Designing a nanobody against a pyridoxamine 5'-phosphate oxidase family protein

A tryptophan on one of the target's strands lies beside a run of aspartates, close to a helix carrying both glutamates and arginines. This is the site our nanobody faces on a pyridoxamine 5'-phosphate oxidase family protein from Geodermatophilaceae. All structures and binding effects here are computed, and none is measured.

The target sequence, which may be one domain of the protein, is: MSEPNAPVGIMSEEECWERLRSTPIGRVAMSIGNEVEVFPVNYEVKEDAIFLRTAEGTKLFGIAIGRPVAMEIDDWDDVQGWSVIAKCTARMLDHEEEKREADGVSLQAWVPTRKNVIVKLTPTKVSGRVFTFGDEPEDPWQ

The starting nanobody is: EVQLVESGGGLVQAGGSLRLSCVASGITVSGRRMAWYRQPPGNERDWVATIGRDYTLYADSVKGRFTVSRDNAKNTLYLQMNSLEPEDTATYYCWDVVRDIWGQGTLVTVSS

Folding the sequences together gives this model.
């Protein structure tokens, strides 16, 4: 459970993973040359890893091998929200690796195609924040 | 204030069925990301199922046996549990993912 008494709270790693398991869509950011690319992904968590299935991202993730990538998820209502960032390394899985490492992963591609590949994101750091919406906090020096 | 109240737990024989309810107040469950977790005796909480606006997700251990649903008119979340096994024995909690609010739980005991 998060600390609810401040406008911005820090989430524990366990709380971050709870949201990762309960959220099916996020955004991946990666650096390619001098550009930053951001795109939505459908993902599934299995154990301590995050799995994506993508056809359109194959070239992009091929370029990202060995480089850091970030995945972000969030949700909110009119009172409170949260954001979780998983900083990861990425690896595209071949068919034998899929059988070994992604057994039971049931992701559907956003566009069905036989050319989909599974990308495994291995988190190196997971962090999150909780926001309570409302008026600006009062100045503590008053 | 947001409040979640689970009910429907009890003792059931292996192979049986049970439906849990989670009545919400202070939030509207329609379209909202809600989840079920369970805590087996002496163990950590395990994720069971999540329901969102147009999707459901299930842990592998319950897939095909459990169904999460909601009745928006009653502001209530349900977990239908079929083909229960002794390993399903746990306290079951509903969870509001956005507000990070948990119910107090309802105990399910599955006897062999």
């Amino acid at each position: 459970m998060s600390e609810p008494n401040a406008p911005v709270g820090i989430m524990s790693e366990e709380e971050c993973w709870e949201r990762l398991r309960s959220t099916p869509i996020g955004r991946v950011a990666m650096s390619i040359g001098n550009e930053v690319e951001v795109f939505p992904v459908n993902y599934e968590v299995k154990e301590d890893a995050i799995f994506l299935r993508t056809a359109e991202g194959t070239k992009l993730f091929g370029i990202a091998i060995g480089r850091p990538v970030a995945m972000e998820i969030d949700d909110w209502d009119d009172v409170q929200g949260w954001s979780v960032i998983a900083k990861c390394t990425a690896r595209m899985l071949d068919h034998e690796e899929e059988k070994r490492e992604a057994d039971g992963v049931s992701l559907q591609a956003w566009v069905p195609t036989r050319k989909n590949v599974i990308v495994k994101l291995t988190p190196t750091k997971v962090s999150g924040r909780v926001f309570t919406f409302g008026d600006e906090p009062e100045d503590p020096w008053q | 204030e947001v409040q979640l109240v689970e009910s429907g737990g009890g003792l059931v024989q292996a192979g049986g069925s049970l439906r849990l309810s989670c009545v919400a107040s202070g939030i509207t469950v329609s379209g909202r990301r809600m989840a079920w977790y369970r805590q087996p005796p002496g163990n950590e909480r395990d994720w069971v199922a999540t329901i969102g606006r147009d999707y459901t997700l299930y842990a592998d251990s319950v897939k095909g046996r459990f169904t999460v649903s909601r009745d928006n008119a009653k502001n209530t979340l349900y977990l239908q549990m079929n083909s229960l096994e002794p390993e399903d024995t746990a306290t079951y909690y509903c969870w509001d993912v956005v507000r990070d609010i948990w119910g107090q739980g309802t105990l399910v005991t599955v006897s062999s």

Residues are numbered sequentially along each chain, without an antibody numbering scheme. Each trial mutates the current lead, which at first is the starting nanobody.

We begin with R33Q and V98T. The binder's Arg33, in CDR1, forms a salt bridge with target Asp75, while its Val98, in CDR3, rests against target Asp75, Trp76 and Asp77. Could these mutations weaken the interaction? Probably not, as predicted binding stays similar. Gln33 gives up the salt bridge but hydrogen-bonds to target Ser22 and Thr23, and Thr98 shifts toward target Gln80 and Trp82. Gains and losses may cancel, and neither mutation is kept.

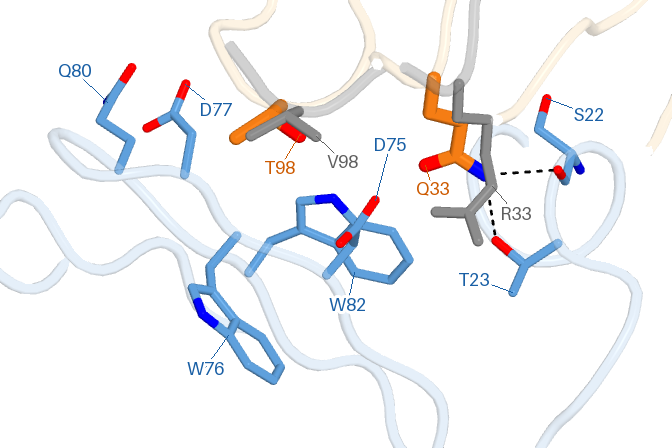
R33Q and V98T near target Ser22, Thr23, Asp75 and Trp82, with old side chains gray, new ones orange and target residues blue. Each close-up shows one of several predicted models, with close polar atoms joined by dashes; the text goes by what most predictions agree on, which may be fewer bonds.

Next come A35V and V98I. The binder's Ala35, in CDR1, only grazes target Ser22, and Val98 lies along target residues 75 to 77. Is this variant a stronger binder than the current lead? Yes, it is predicted to be stronger. Val35 now packs against Ser22, the binder's Trp47 and Thr50 gain contacts there, and Ile98 keeps the valine's partners. Slightly larger nonpolar side chains may fill the interface better, though we cannot credit either alone. Both carry forward.

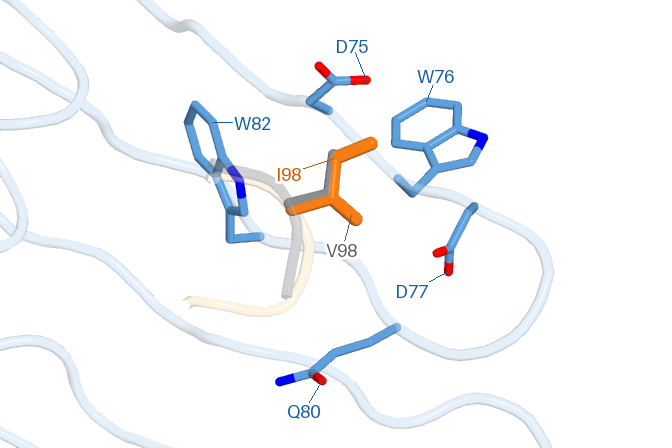
V98I beside target Asp75, Trp76 and Asp77.

Now take V97W and R99N in CDR3. The binder's Val97 packs against target Trp82 and hydrogen-bonds to it through the backbone, while Arg99 forms salt bridges with target Asp77 and Asp78. Does this pair weaken or strengthen the association? It weakens it greatly in the prediction, leaving no reliable bound structure. Crowding near Trp82, lost charge pairing or both could be responsible.

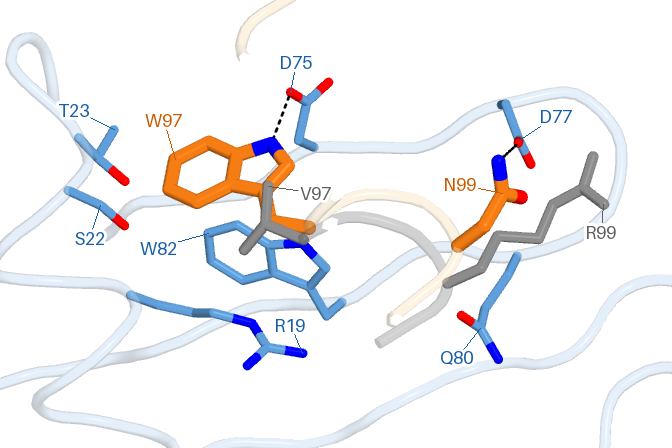
V97W and R99N near target Asp77 and Trp82.

V35N and V97T replace the binder's valines that touch target Ser22 and Trp82, respectively. Does this variant show enhanced affinity over the current lead? No, its predicted affinity is diminished. Thr97 adds hydrogen bonds to target Arg19 and Trp82, but Asn35 hardly reaches Ser22, and the binder's Trp47 and Thr50 lose their recent gains. Looser packing around Ser22 may outweigh the new bonds, so the lead stands.

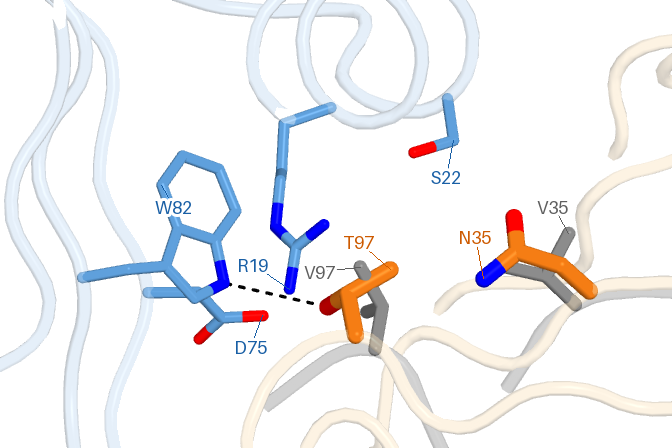
V35N and V97T near target Arg19, Ser22 and Trp82.

Consider R33W alone. The binder's Arg33 hydrogen-bonds to target Thr23 and pairs with Asp75. If the binder carried tryptophan here, would binding get stronger? No, it is expected to weaken sharply, and no convincing complex emerges. Since glutamine was tolerated in the first trial, the rigid, bulky ring is a likelier cause than the missing charge.

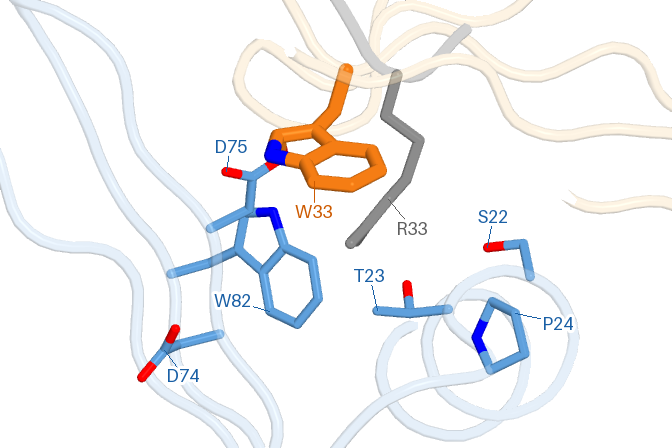
R33W near target Thr23 and Asp75.

I98P and R99E alter the binder's Ile98, lying along target residues 75 to 77, and Arg99, paired with target Asp77 and Asp78. Which word fits this variant's predicted binding, stronger or weaker? Weaker, by a wide margin, with its placement uncertain. Proline may distort the loop, and glutamate would bring negative charge toward the aspartates.

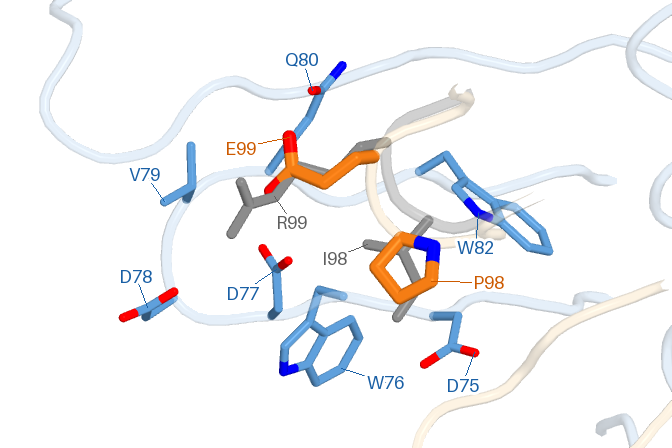
I98P and R99E, laid onto the earlier design's pose, near target Asp75, Trp76, Asp77 and Asp78.

I98Y changes only the binder's isoleucine against target Asp75, Trp76 and Asp77. Could it weaken the interaction? Yes, the predicted loss is large, and the binder finds no dependable position. A space that accepts valine, threonine and isoleucine may be the wrong shape for an aromatic ring.

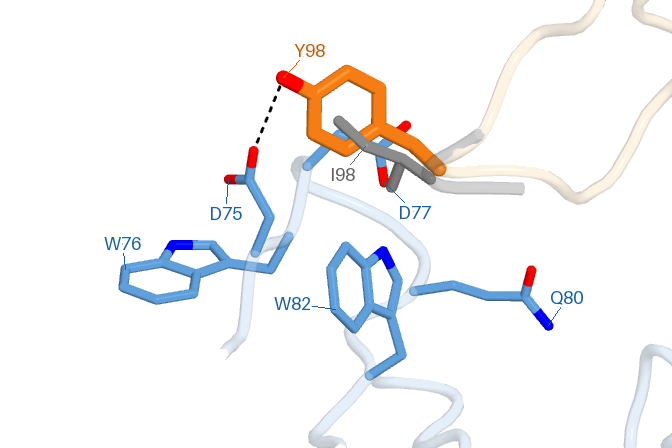
I98Y beside target Asp75, Trp76 and Asp77.

R32E and R33Y replace the binder's CDR1 arginines, which pair with target Asp77 and Asp75, respectively. Is this variant a stronger binder than the current lead? No, it is predicted to be far weaker, with no trustworthy structure to inspect. Glu32 could repel Asp77, and Tyr33 may fit as poorly as tryptophan seems to.

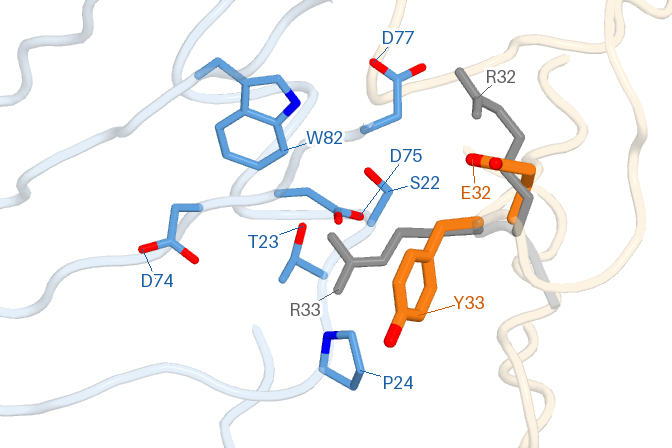
R32E and R33Y, laid onto the earlier design's pose, near target Thr23, Asp75 and Asp77.

R32T and R99Y change the binder's arginines that reach target Asp77 from CDR1 and CDR3. Do they weaken or strengthen the association? They weaken it severely in the model, which leaves the binding mode unresolved. Neither replacement is acidic, so losing the salt bridges may be enough, although tyrosine's bulk could contribute.

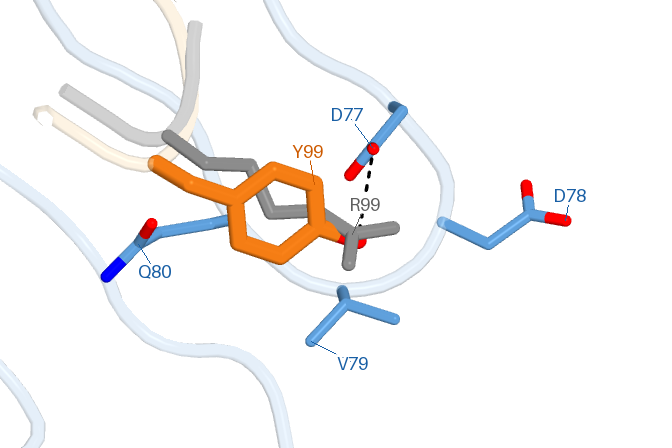
R99Y near target Asp77, Asp78 and Val79.

With I98F we return to the binder's contact with target residues 75 to 77. Does this variant show enhanced affinity? No, predicted affinity falls steeply, again without a credible complex. Phenylalanine is tyrosine minus the hydroxyl, so their shared outcome points to the ring itself.

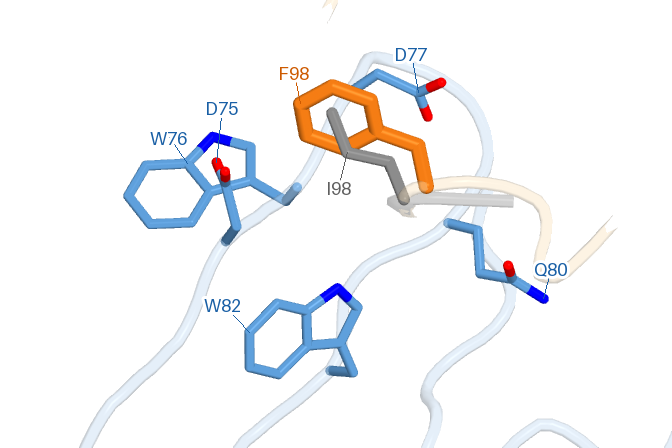
I98F beside target Asp75, Trp76 and Asp77.

Now consider V97D and D100N. The binder's Val97 sits against target Trp82, while its Asp100, also in CDR3, pairs with target Arg19 but lies near Glu15, a like charge. If the binder carried both mutations, would binding get stronger? Yes, the prediction is that it would. Asp97 keeps its packing and adds hydrogen bonds to Trp82 and, through the backbone, Arg19, despite sitting near target Asp75. Asn100 hydrogen-bonds to Arg19 and should escape repulsion from Glu15. Either change could explain the gain, and both join the current lead.

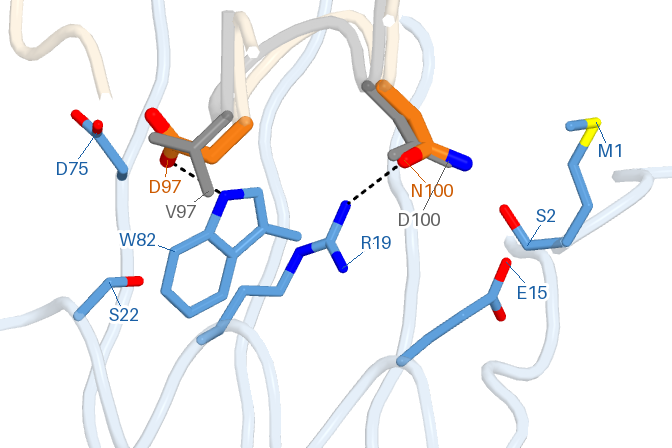
V97D and D100N near target Glu15, Arg19, Asp75 and Trp82.

R33Q and D97K replace the binder's Arg33, paired with target Asp75, and Asp97, bonded to target Arg19 and Trp82. Would you call the predicted binding stronger or weaker? Weaker, so the lead is unchanged. Gln33 hydrogen-bonds to Asp75, and Lys97 reaches target Ser22 and Thr23 but loses the side-chain bond to Trp82. Glutamine's earlier tolerance casts suspicion on the long lysine, without isolating it.

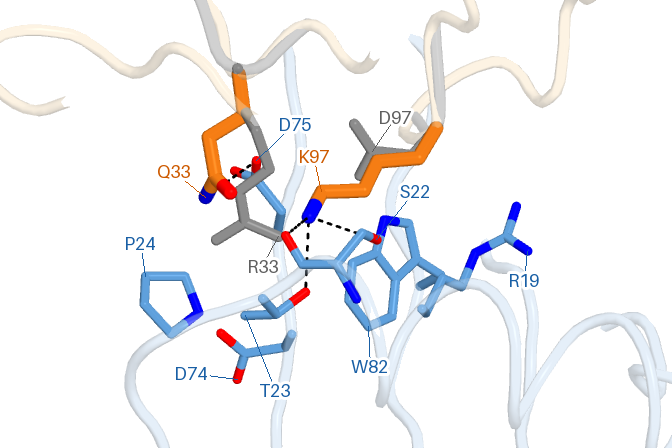
R33Q and D97K near target Ser22, Thr23, Asp75 and Trp82.

S30E and R33M both fall in CDR1, where the binder's Ser30 has no lasting target contact and Arg33 engages target Thr23 and Asp75. Could they weaken the interaction? That is unlikely, since computed binding stays about level. Glu30 also finds no steady partner, and Met33 only brushes the target, suggesting that this salt bridge is dispensable. Neither is adopted.

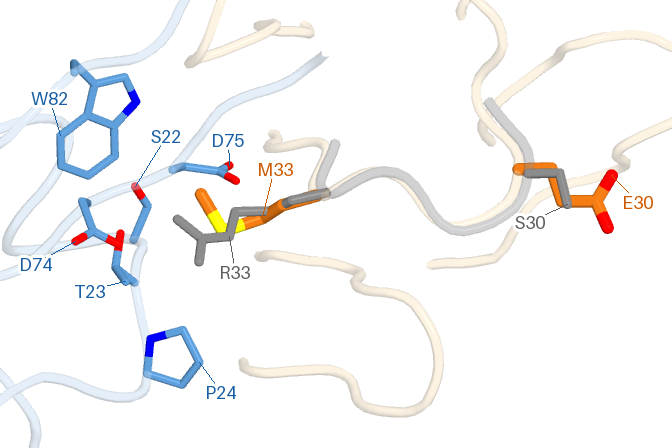
S30E and R33M, with target Ser22, Thr23 and Asp75.

L57A trims a binder leucine in CDR2 that packs against target Pro24. Is this variant a stronger binder than the current lead? Yes, it is modelled as stronger, and it becomes the current lead. Ala57 still touches Pro24, while the binder's Asn100 loses its bond to target Arg19. The contacts do not explain the gain, though a smaller side chain might sit more easily against the proline.

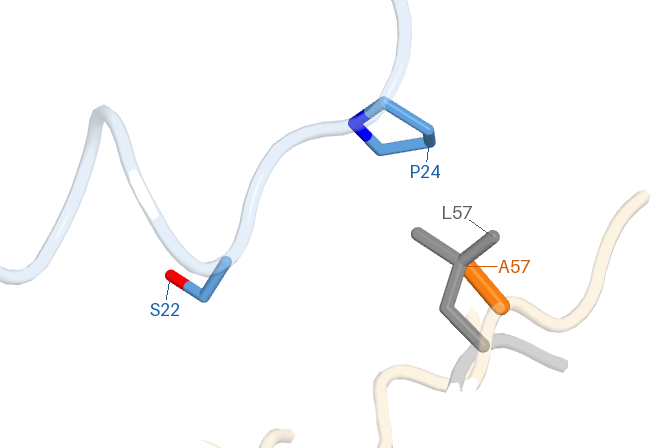
L57A near target Ser22 and Pro24.

R33M now appears alone, replacing a binder arginine that bonds to target Thr23, Asp75 and the backbone of Asp74. Does it weaken or strengthen the association? It does neither in the prediction, and is not kept. Met33 makes only glancing contacts, while the binder's Tyr55 gains packing against target Ile25. A flexible side chain seems sufficient here, even uncharged.

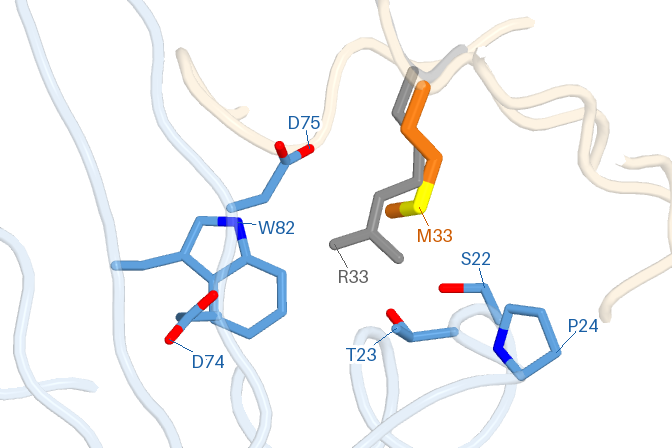
R33M near target Thr23, Asp74 and Asp75.

N100Y replaces the binder's Asn100, which now hydrogen-bonds to target Glu15. Does this variant show enhanced affinity over the current lead? No, predicted affinity is comparable, and the asparagine stays. Tyr100 packs against target Glu15 and Glu18 and hydrogen-bonds to the latter. There appears to be room for a ring, but little to gain from it.

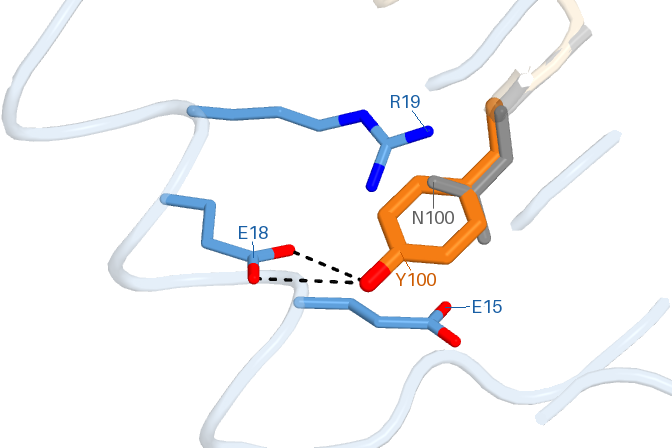
N100Y near target Glu15, Glu18 and Arg19.

The best design carries A35V, L57A, V97D, V98I and D100N. It is predicted to bind far better than the start, with a confidently modelled interface.

Its sequence is: EVQLVESGGGLVQAGGSLRLSCVASGITVSGRRMVWYRQPPGNERDWVATIGRDYTAYADSVKGRFTVSRDNAKNTLYLQMNSLEPEDTATYYCWDDIRNIWGQGTLVTVSS

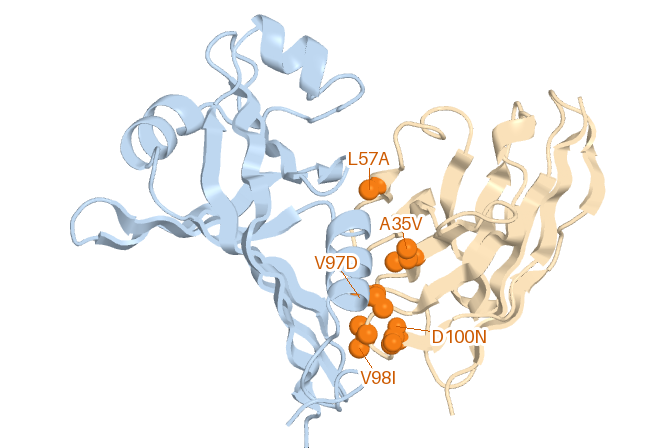
The final complex, with the target pale blue, the binder pale orange and side chains that differ from the start as orange spheres.

What does this target want from a binder? The predictions favor arginines at binder positions 32 and 99 facing target Asp77, although neither was changed alone. They favor compact nonpolar side chains elsewhere: valine at 35 against target Ser22, alanine at 57 against Pro24, and isoleucine at 98 along Asp75 to Asp77. The binder's Trp47 and Trp95, never varied, pack against the target's helix.

Binder position 97 does best with a short hydrogen-bonding aspartate at target Trp82, together with a neutral residue at 100 near Glu15. Position 33 accepts arginine, methionine and probably glutamine. The predictions argue against aromatic rings at 33 and 98 and, less firmly because the mutations came in pairs, against acids at 32 or 99, asparagine at 35, proline at 98 and large side chains at 97.